# Minibinder variants against hydrogenase maturation factor HypA

The target was hydrogenase maturation factor HypA from Ectothiorhodospira.

Target sequence: MHEMSLAREVLRILETQARLQKFSRVHAVTLSVGPLAAVDEHALRFALEAVIQGTFAEGAELHIEPSVASGCCRHCGHYFNMDSWLTPCPRCDGPARAENGQEMQVKDLQVSD

Starting binder sequence: PSYEERLIREVRREARRILREAKSIEEAERRLKEFAREFMRRHPEVKLTVSVEGLEVQLVLVIDRRGGMRHVYFNFFYVPGGGDFIDLDDPDQ

Predicted structure:
Amino acid sequence: MHEMSLAREVLRILETQARLQKFSRVHAVTLSVGPLAAVDEHALRFALEAVIQGTFAEGAELHIEPSVASGCCRHCGHYFNMDSWLTPCPRCDGPARAENGQEMQVKDLQVSD
Amino acid sequence: PSYEERLIREVRREARRILREAKSIEEAERRLKEFAREFMRRHPEVKLTVSVEGLEVQLVLVIDRRGGMRHVYFNFFYVPGGGDFIDLDDPDQ
Repeated sequence: MHEMSLAREVLRILETQARLQKFSRVHAVTLSVGPLAAVDEHALRFALEAVIQGTFAEGAELHIEPSVASGCCRHCGHYFNMDSWLTPCPRCDGPARAENGQEMQVKDLQVSD
Repeated sequence: PSYEERLIREVRREARRILREAKSIEEAERRLKEFAREFMRRHPEVKLTVSVEGLEVQLVLVIDRRGGMRHVYFNFFYVPGGGDFIDLDDPDQ
């Protein structure tokens, strides 16, 4: 399931951050979810709650917020916000290439040792 | 606003200003790192790091708390040609 795979990726991100920033418990997580990730927030929350059981993030508060994606027009090179994979260039109506925004990002963590 | 919220607002405001003014990603990185060092001098209780990969810019503010820490992430995309950026964490830019 797409949301379960994303939830497991979130856990991997938290584990990486714990190693880099030296914390051992996660009490709250705020995620920014890009419009190109094509996720249902309620399904993602359910998947996250399942994935974090038995881990250092068990019981953490989970907050999911929208983010933006950026893209570049293939015809005129204009950079703009994309809200879907099919968002046309606002300047010339041409097709765009996404530069980012198909993934989730960590926005805020409350952690401890 | 709380102390933490004032710090978060200052970091976001200054990062956005630098990204808007910089004429290149290299200038943006240099100025963001200079800002982070000065910010930490004014606020010795926090850590502020700057990472740049390609045109993606991330700042991480770590605030010590009683009983833990708060990590706040600021994610931007620098628009080539200078003078513009996208705040990836603020859809209402």

All structures, and the binding outcomes judged from them, were computed rather than measured.

## Candidate 1

The predicted outcome of R to N at position 70 and D to M at position 90 was a large loss of binding. On the binder's third strand, R70 had formed a salt bridge with target D108, while loop residue D90 had only grazed target V68. The variant could not be placed reliably on the target, so its contacts were unknown. Losing the charge pair was a plausible cause, but neither mutation was tested alone. The starting design remained the running best.

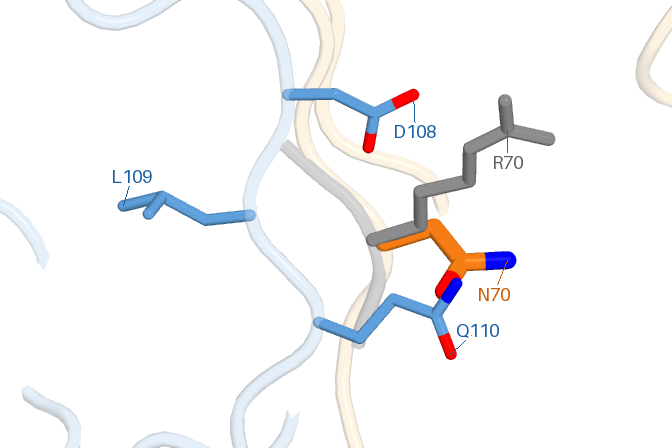
R to N at position 70, overlaid on the earlier pose, with the old side chain gray, the new one orange and target D108, L109 and Q110 blue. Each close-up shows one of several predicted models, with close polar atoms joined by dashes; only those that persist from model to model count as bonds in the text.

## Candidate 2

Modelling placed R to T at position 65 with M to I at position 69 below the running best. Binder R65, on the second strand, had hydrogen-bonded to target Q110, whereas the shorter threonine found no lasting partner. Binder I69 kept methionine's backbone hydrogen bond and packing with target V111. The visible loss was at position 65, although branching at 69 may also have mattered. Neither mutation was kept.

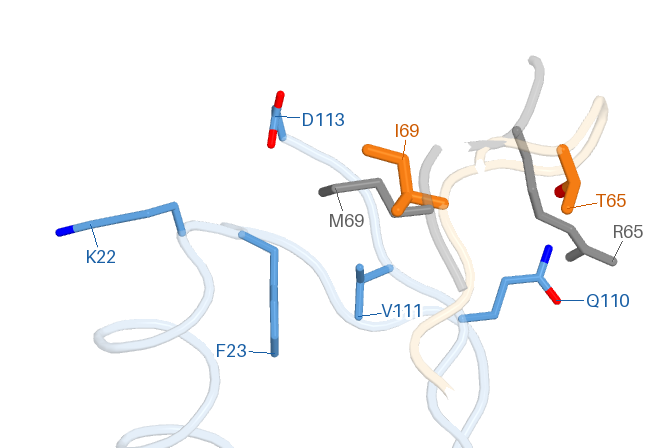
R to T at position 65 and M to I at position 69, with target K22, F23, Q110, V111 and D113.

## Candidate 3

Predicted affinity for the variant with H to I at position 71 rose sharply. On the third strand, binder H71 had rested against target Q21 and F23 and made a backbone hydrogen bond with target L109. Isoleucine preserved all of this and added packing against L109, suggesting that a compact nonpolar side chain suited this largely hydrophobic patch better than a polar ring. Elsewhere, binder E56 gained a hydrogen bond to target N100, and binder D89 lost one to target S32. This candidate became the running best.

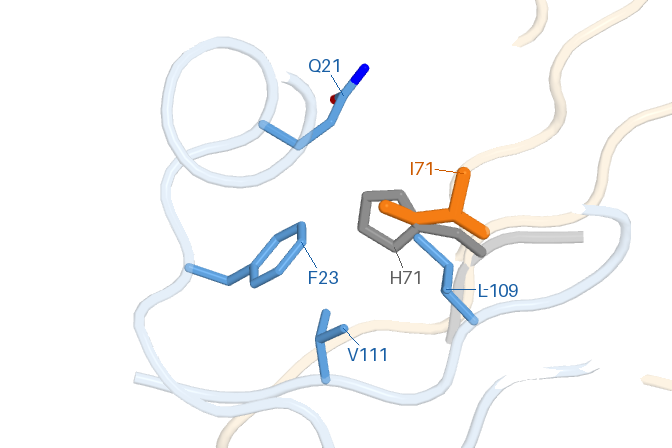
H to I at position 71, with target Q21, F23, L109 and V111.

## Candidate 4

Following I to Y at position 71, the binder was predicted to bind far less tightly. Tyrosine still touched target Q21 and L109 and kept the backbone bond, but traded target F23 for V111. Its neighbours suffered too: binder M69 stopped packing against target V111, and binder Y73 lost its hold on target Q17. The bulky ring probably disturbed the fit along the strand. I71 was retained.

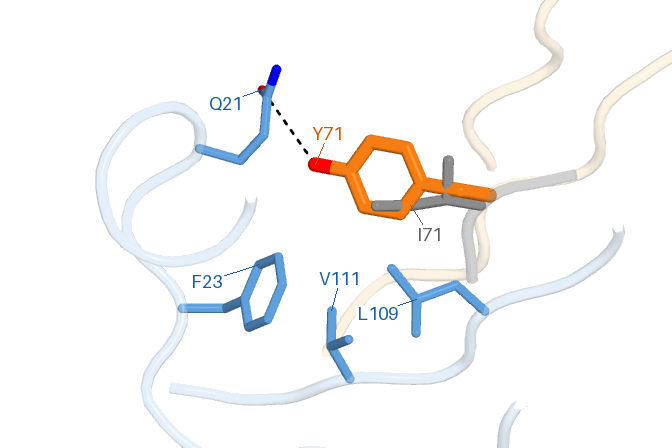
I to Y at position 71, with target Q21, F23, L109 and V111.

## Candidate 5

V to H at position 72 and Y to F at position 73 gave a binder predicted to be better than the running best. Binder V72 had only brushed target K107 and D108; histidine packed against both and hydrogen-bonded to D108, a sensible match for a charged surface. Lacking the hydroxyl, binder F73 gave up a hydrogen bond to target Q17 but still lay against target Q17, V106, K107 and L109.

Binder V62 gained contact with target Q21, while hydrogen bonds to target N100 and Q110 disappeared. Either mutation could have supplied the benefit, and both were carried forward.

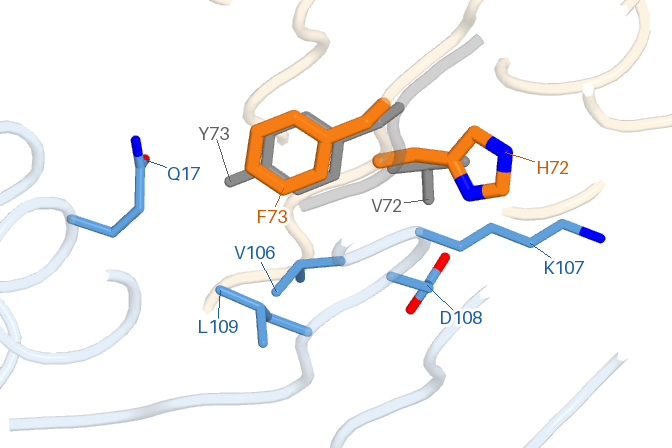
V to H at position 72 and Y to F at position 73, with target Q17, V106, K107, D108 and L109.

## Candidate 6

With F to E at position 73 and I to L at position 86, predicted binding deteriorated relative to the running best. Binder E73 kept the backbone bond and packing with target K107 but lost the ring's contacts with target Q17, V106 and L109. On the fourth strand, binder L86 touched target S70 and F80 as isoleucine had. A carboxylate probably suited the nonpolar patch poorly, though the leucine may have shared the blame. Both mutations were dropped.

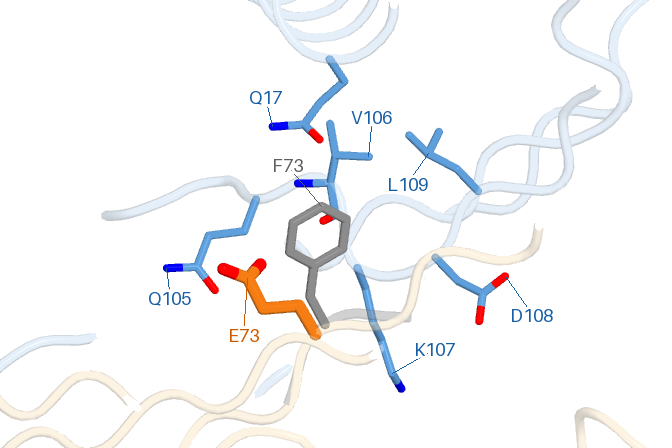
F to E at position 73, with target Q17 and Q105 through L109.

## Candidate 7

The computed outcome of I to V at position 71 and N to H at position 75 was no real change in binding. Valine no longer reached target Q21 or F23 but held its packing and backbone bond with target L109. Farther along the strand, histidine preserved asparagine's hydrogen bond to target Q105 and added packing there. The mutations may each have been neutral, or may have offset one another. The running best stood.

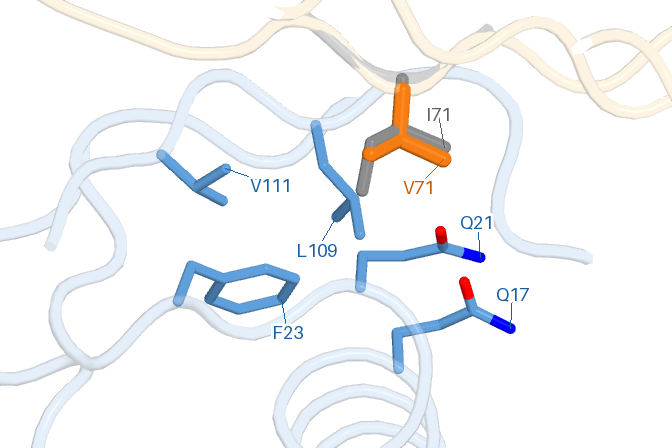
I to V at position 71, with target Q17, Q21, F23, L109 and V111.

## Candidate 8

Modelling placed E to V at position 56 with L to E at position 88 level with the running best. Binder E56 had been only marginally in touch with target N100, so little was lost when valine made no stable contact. At loop position 88, glutamate replaced packing against target V68 and N100 with a hydrogen bond to N100. The backbone bond to target V68 survived and perhaps mattered more than the side chain. Neither mutation was adopted.

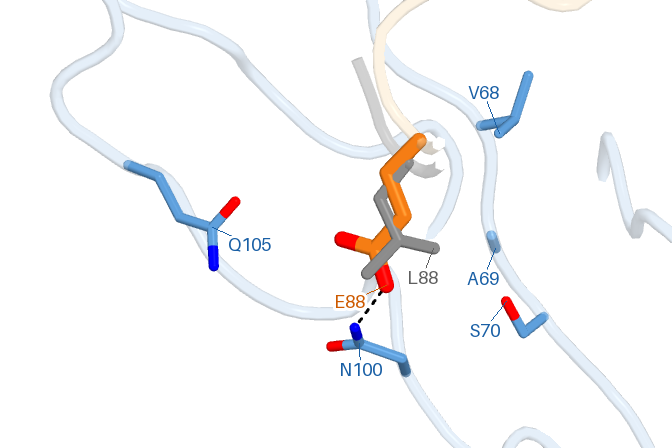
L to E at position 88, with target V68, A69, S70, N100 and Q105.

## Candidate 9

Predicted affinity for the variant with F to I at position 77 and D to R at position 84 went up. Binder F77 had lain against target S70, Y79 and E99, whereas isoleucine met target N100. Binder D84, in a loop, had lacked a steady partner; arginine packed against target Y79 and formed a salt bridge with target E99.

Binder I86 also gained contact with target E99 and N100, while binder V79 and P80 left target Y79. Replacing a negative charge with a long positive side chain near a glutamate plausibly helped, and the smaller residue at 77 may have made room. Both mutations entered the running best.

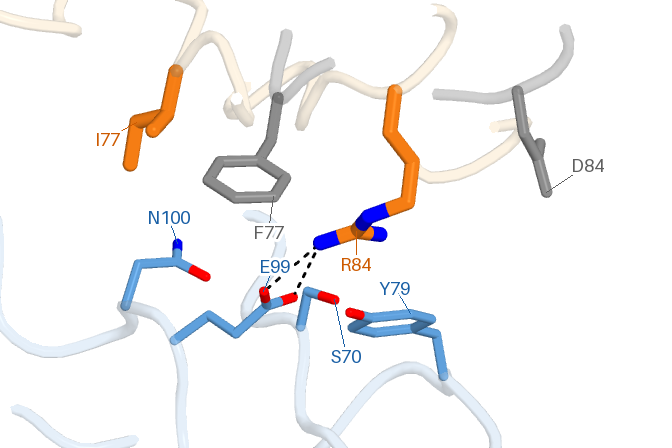
F to I at position 77 and D to R at position 84, with target S70, Y79, E99 and N100.

## Candidate 10

Following I to V at position 71, this time alone, the binder was expected to bind about as tightly as the running best. Valine again gave up target Q21 and F23 while holding L109, and binder M69 now reached target F23. A small branched hydrophobic residue therefore seemed sufficient here, perhaps with help from its neighbour. I71 stayed in place.

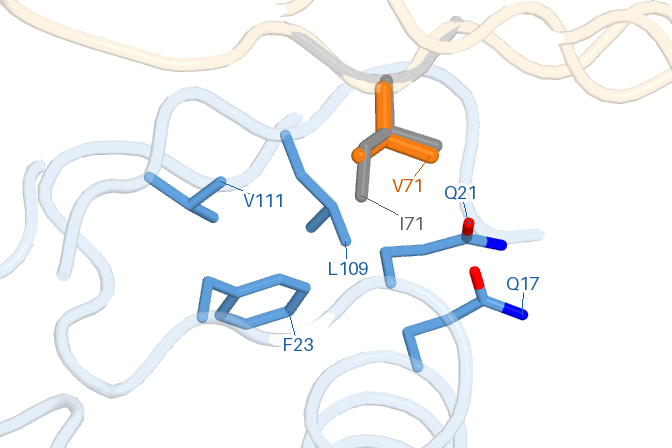
I to V at position 71, with target Q17, Q21, F23, L109 and V111.

## Candidate 11

R to T at position 84 and D to E at position 89 gave a binder predicted to be poorer than the running best. Threonine, short and uncharged, reproduced neither arginine's salt bridge with target E99 nor its packing against target Y79. Binder E89 still touched target K107 but lacked the hydrogen bond that aspartate made to target S32 in the running best. Either loop change could have been costly, and both were set aside.

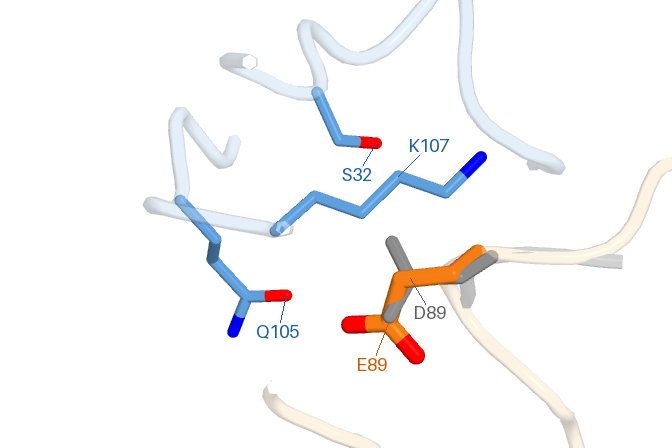
D to E at position 89, with target S32, Q105 and K107.

## Candidate 12

With N to H at position 75, predicted binding remained essentially unchanged. In the running best, binder N75 already both hydrogen-bonded to target Q105 and packed against it, and histidine did the same. Either polar side chain appeared able to partner the glutamine's amide. N75 was kept.

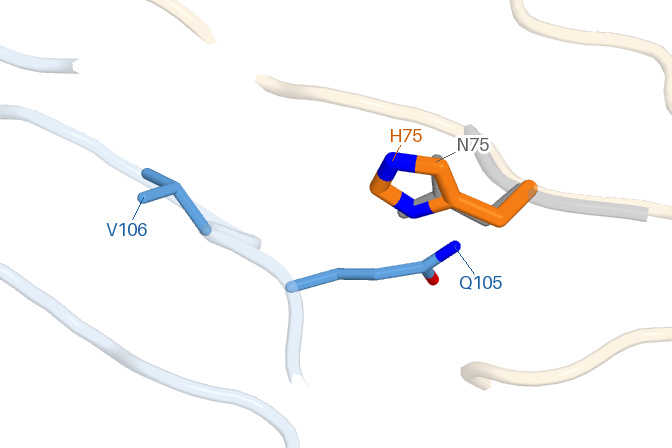
N to H at position 75, with target Q105 and V106.

## Candidate 13

The predicted outcome of I to A at position 86 was a loss of binding. Isoleucine had sat against target S70, E99 and N100, whereas alanine scarcely reached S70 and N100. The salt bridge from binder R84 to target E99 also vanished, as did the backbone bond from binder L88 to target V68. The bulk of isoleucine seemed to support the surrounding contacts as well as its own, and it was retained.

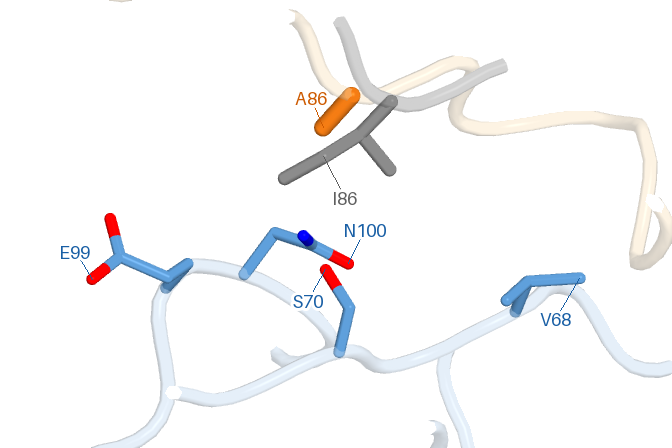
I to A at position 86, with target V68, S70, E99 and N100.

## Candidate 14

Modelling placed I to V at position 77 with R to A at position 84 below the running best. Valine only skimmed target S70 and N100, and alanine lost arginine's contacts with target Y79 and E99. Binder I86 also came away from target E99 and N100, although binder V79 regained target Y79. Shortening both side chains probably loosened the whole patch, but their separate effects were unresolved. The running best was unchanged.

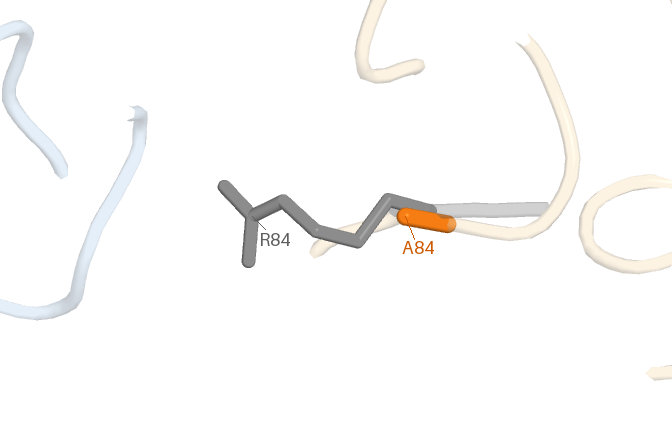
R to A at position 84, with the earlier binder overlaid on the new pose and no target residue near enough to draw.

## Candidate 15

Predicted affinity for the variant with I to M at position 77 and D to Y at position 89 went down. Methionine lost isoleucine's contact with target N100. Tyrosine gave up the hydrogen bond to target S32 but packed against target S32, Q105 and K107, with a hydrogen bond to Q105 and a backbone one to K107. Meanwhile, binder R84 lost both target Y79 and E99. The new contacts apparently failed to compensate for these losses, and neither mutation was kept.

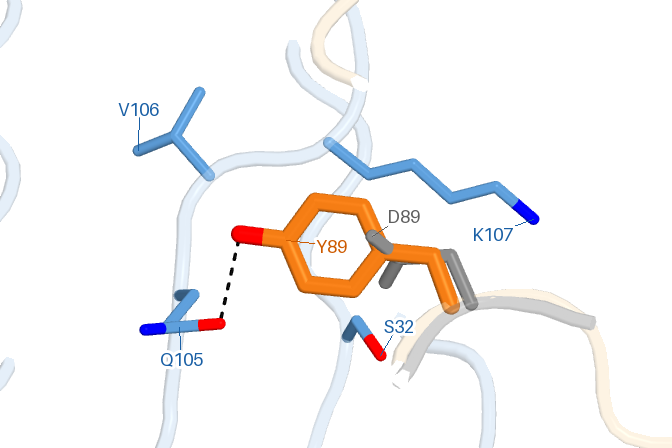
D to Y at position 89, with target S32, Q105, V106 and K107.

## Candidate 16

Following M to K at position 69, the binder was expected to hold the target about as tightly as the running best did. Lysine lost methionine's contact with target Q21 but maintained the backbone bond and packing with target V111. Its long aliphatic stem could plausibly stand in for methionine at this end of the strand. M69 was retained.

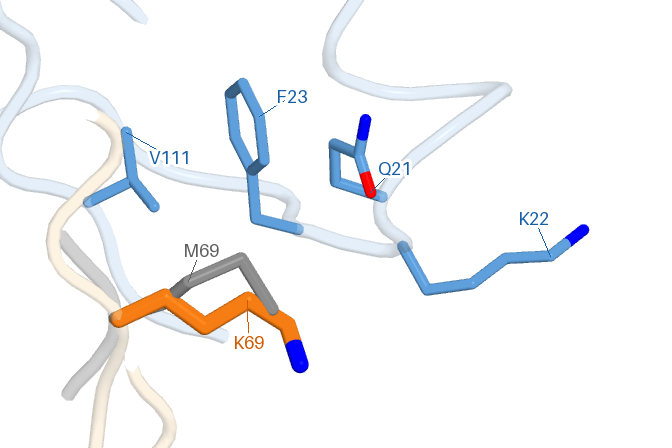
M to K at position 69, with target Q21, K22, F23 and V111.

## Candidate 17

K to Y at position 47 and I to L at position 86 produced a binder modelled as poorer than the running best. On the first strand, binder K47 had hydrogen-bonded to target Q21, and tyrosine made no persistent contact. Leucine kept target S70 but exchanged target E99 and N100 for V68, and the salt bridge between binder R84 and target E99 broke. Side-chain shape at 86 may have mattered, as may the lost bond at 47. Both mutations were discarded.

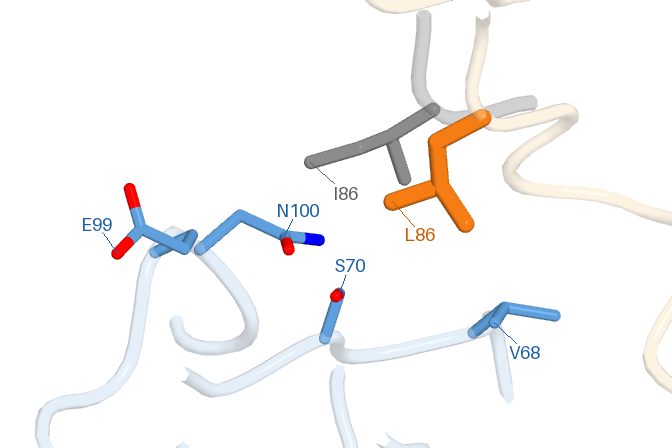
I to L at position 86, with target V68, S70, E99 and N100.

## Candidate 18

With L to G at position 88 and P to V at position 91, predicted binding held roughly steady. Glycine lost leucine's packing against target E103 but kept the backbone bond to target V68, and valine touched V68 as proline had. Binder D89 swapped its hydrogen bond to target S32 for a salt bridge with target K107, among other shifts. As in candidate 8, position 88 seemed to work mainly through its backbone. The running best stood.

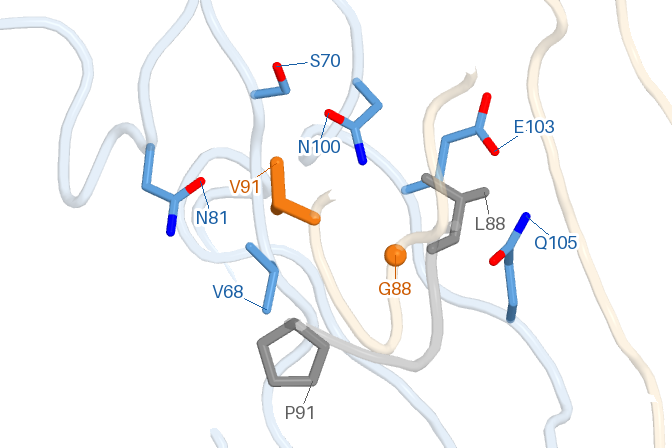
L to G at position 88 and P to V at position 91, with target V68, S70, N81, N100, E103 and Q105.

## Candidate 19

The computed outcome of H to F at position 72 and Q to F at position 93 was a large loss of binding. Binder F72 still lay against target K107 and D108 but could not supply histidine's hydrogen bond to D108, and binder R70 stopped packing there. At the binder's C terminus, Q93 had only brushed target V68 and N81, and phenylalanine found no stable partner. A nonpolar ring against charged residues seemed the likelier cause, though it was not tested alone. Neither mutation was kept.

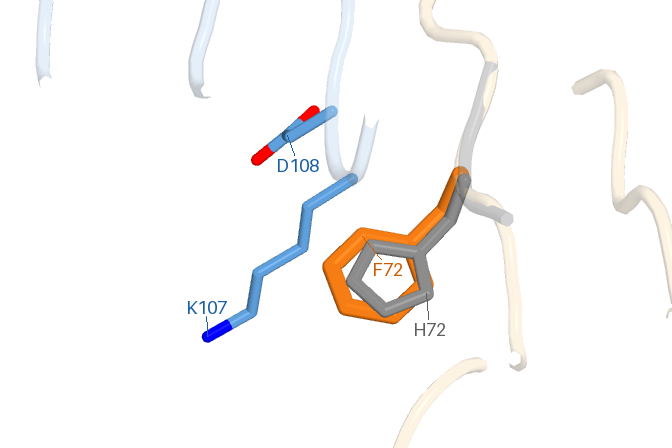
H to F at position 72, with target K107 and D108.

## The best design and what the predictions favored

Candidate 9 was the best overall, with predicted binding far better than that of the start. It carried H to I at position 71, V to H at position 72, Y to F at position 73, F to I at position 77 and D to R at position 84, and its interface was modelled with confidence.

Final binder sequence: PSYEERLIREVRREARRILREAKSIEEAERRLKEFAREFMRRHPEVKLTVSVEGLEVQLVLVIDRRGGMRIHFFNFIYVPGGGRFIDLDDPDQ

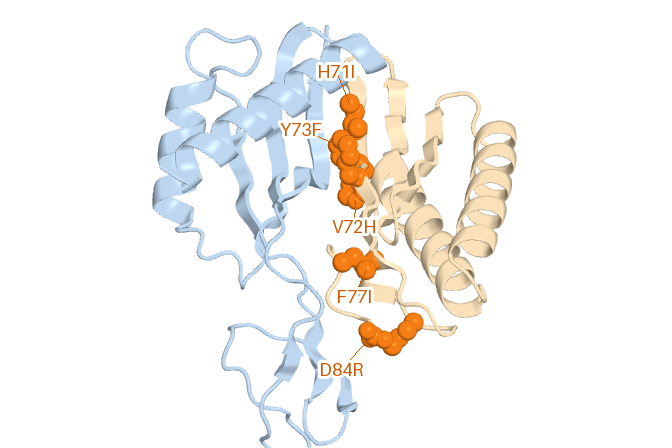
The final complex, with the target pale blue, the binder pale orange and side chains that differ from the start as orange spheres.

The predictions favored a binder strand paired with the target's, with backbone hydrogen bonds from positions 69, 71 and 73 to target V111, L109 and K107. On one face, they preferred compact aliphatic I or V at 71 and an aromatic ring at 73. On the other, they preferred polar partners for target D108, namely R70 and H72.

At a second patch, they favored a long positive side chain at binder position 84, reaching target Y79 and E99, with I77 and I86 packed alongside. Every candidate that lost this salt bridge was predicted to bind less well, although each lost other contacts too. Binder positions 69, 75, 88 and 91 tolerated substitutions that preserved their main contacts.

The clearest things to avoid, from single mutations, were bulky tyrosine at 71 and small alanine at 86. Paired mutations also argued, less directly, against an acid at 73, a nonpolar ring at 72, and removing the binder's basic side chains at 47, 65, 70 or 84.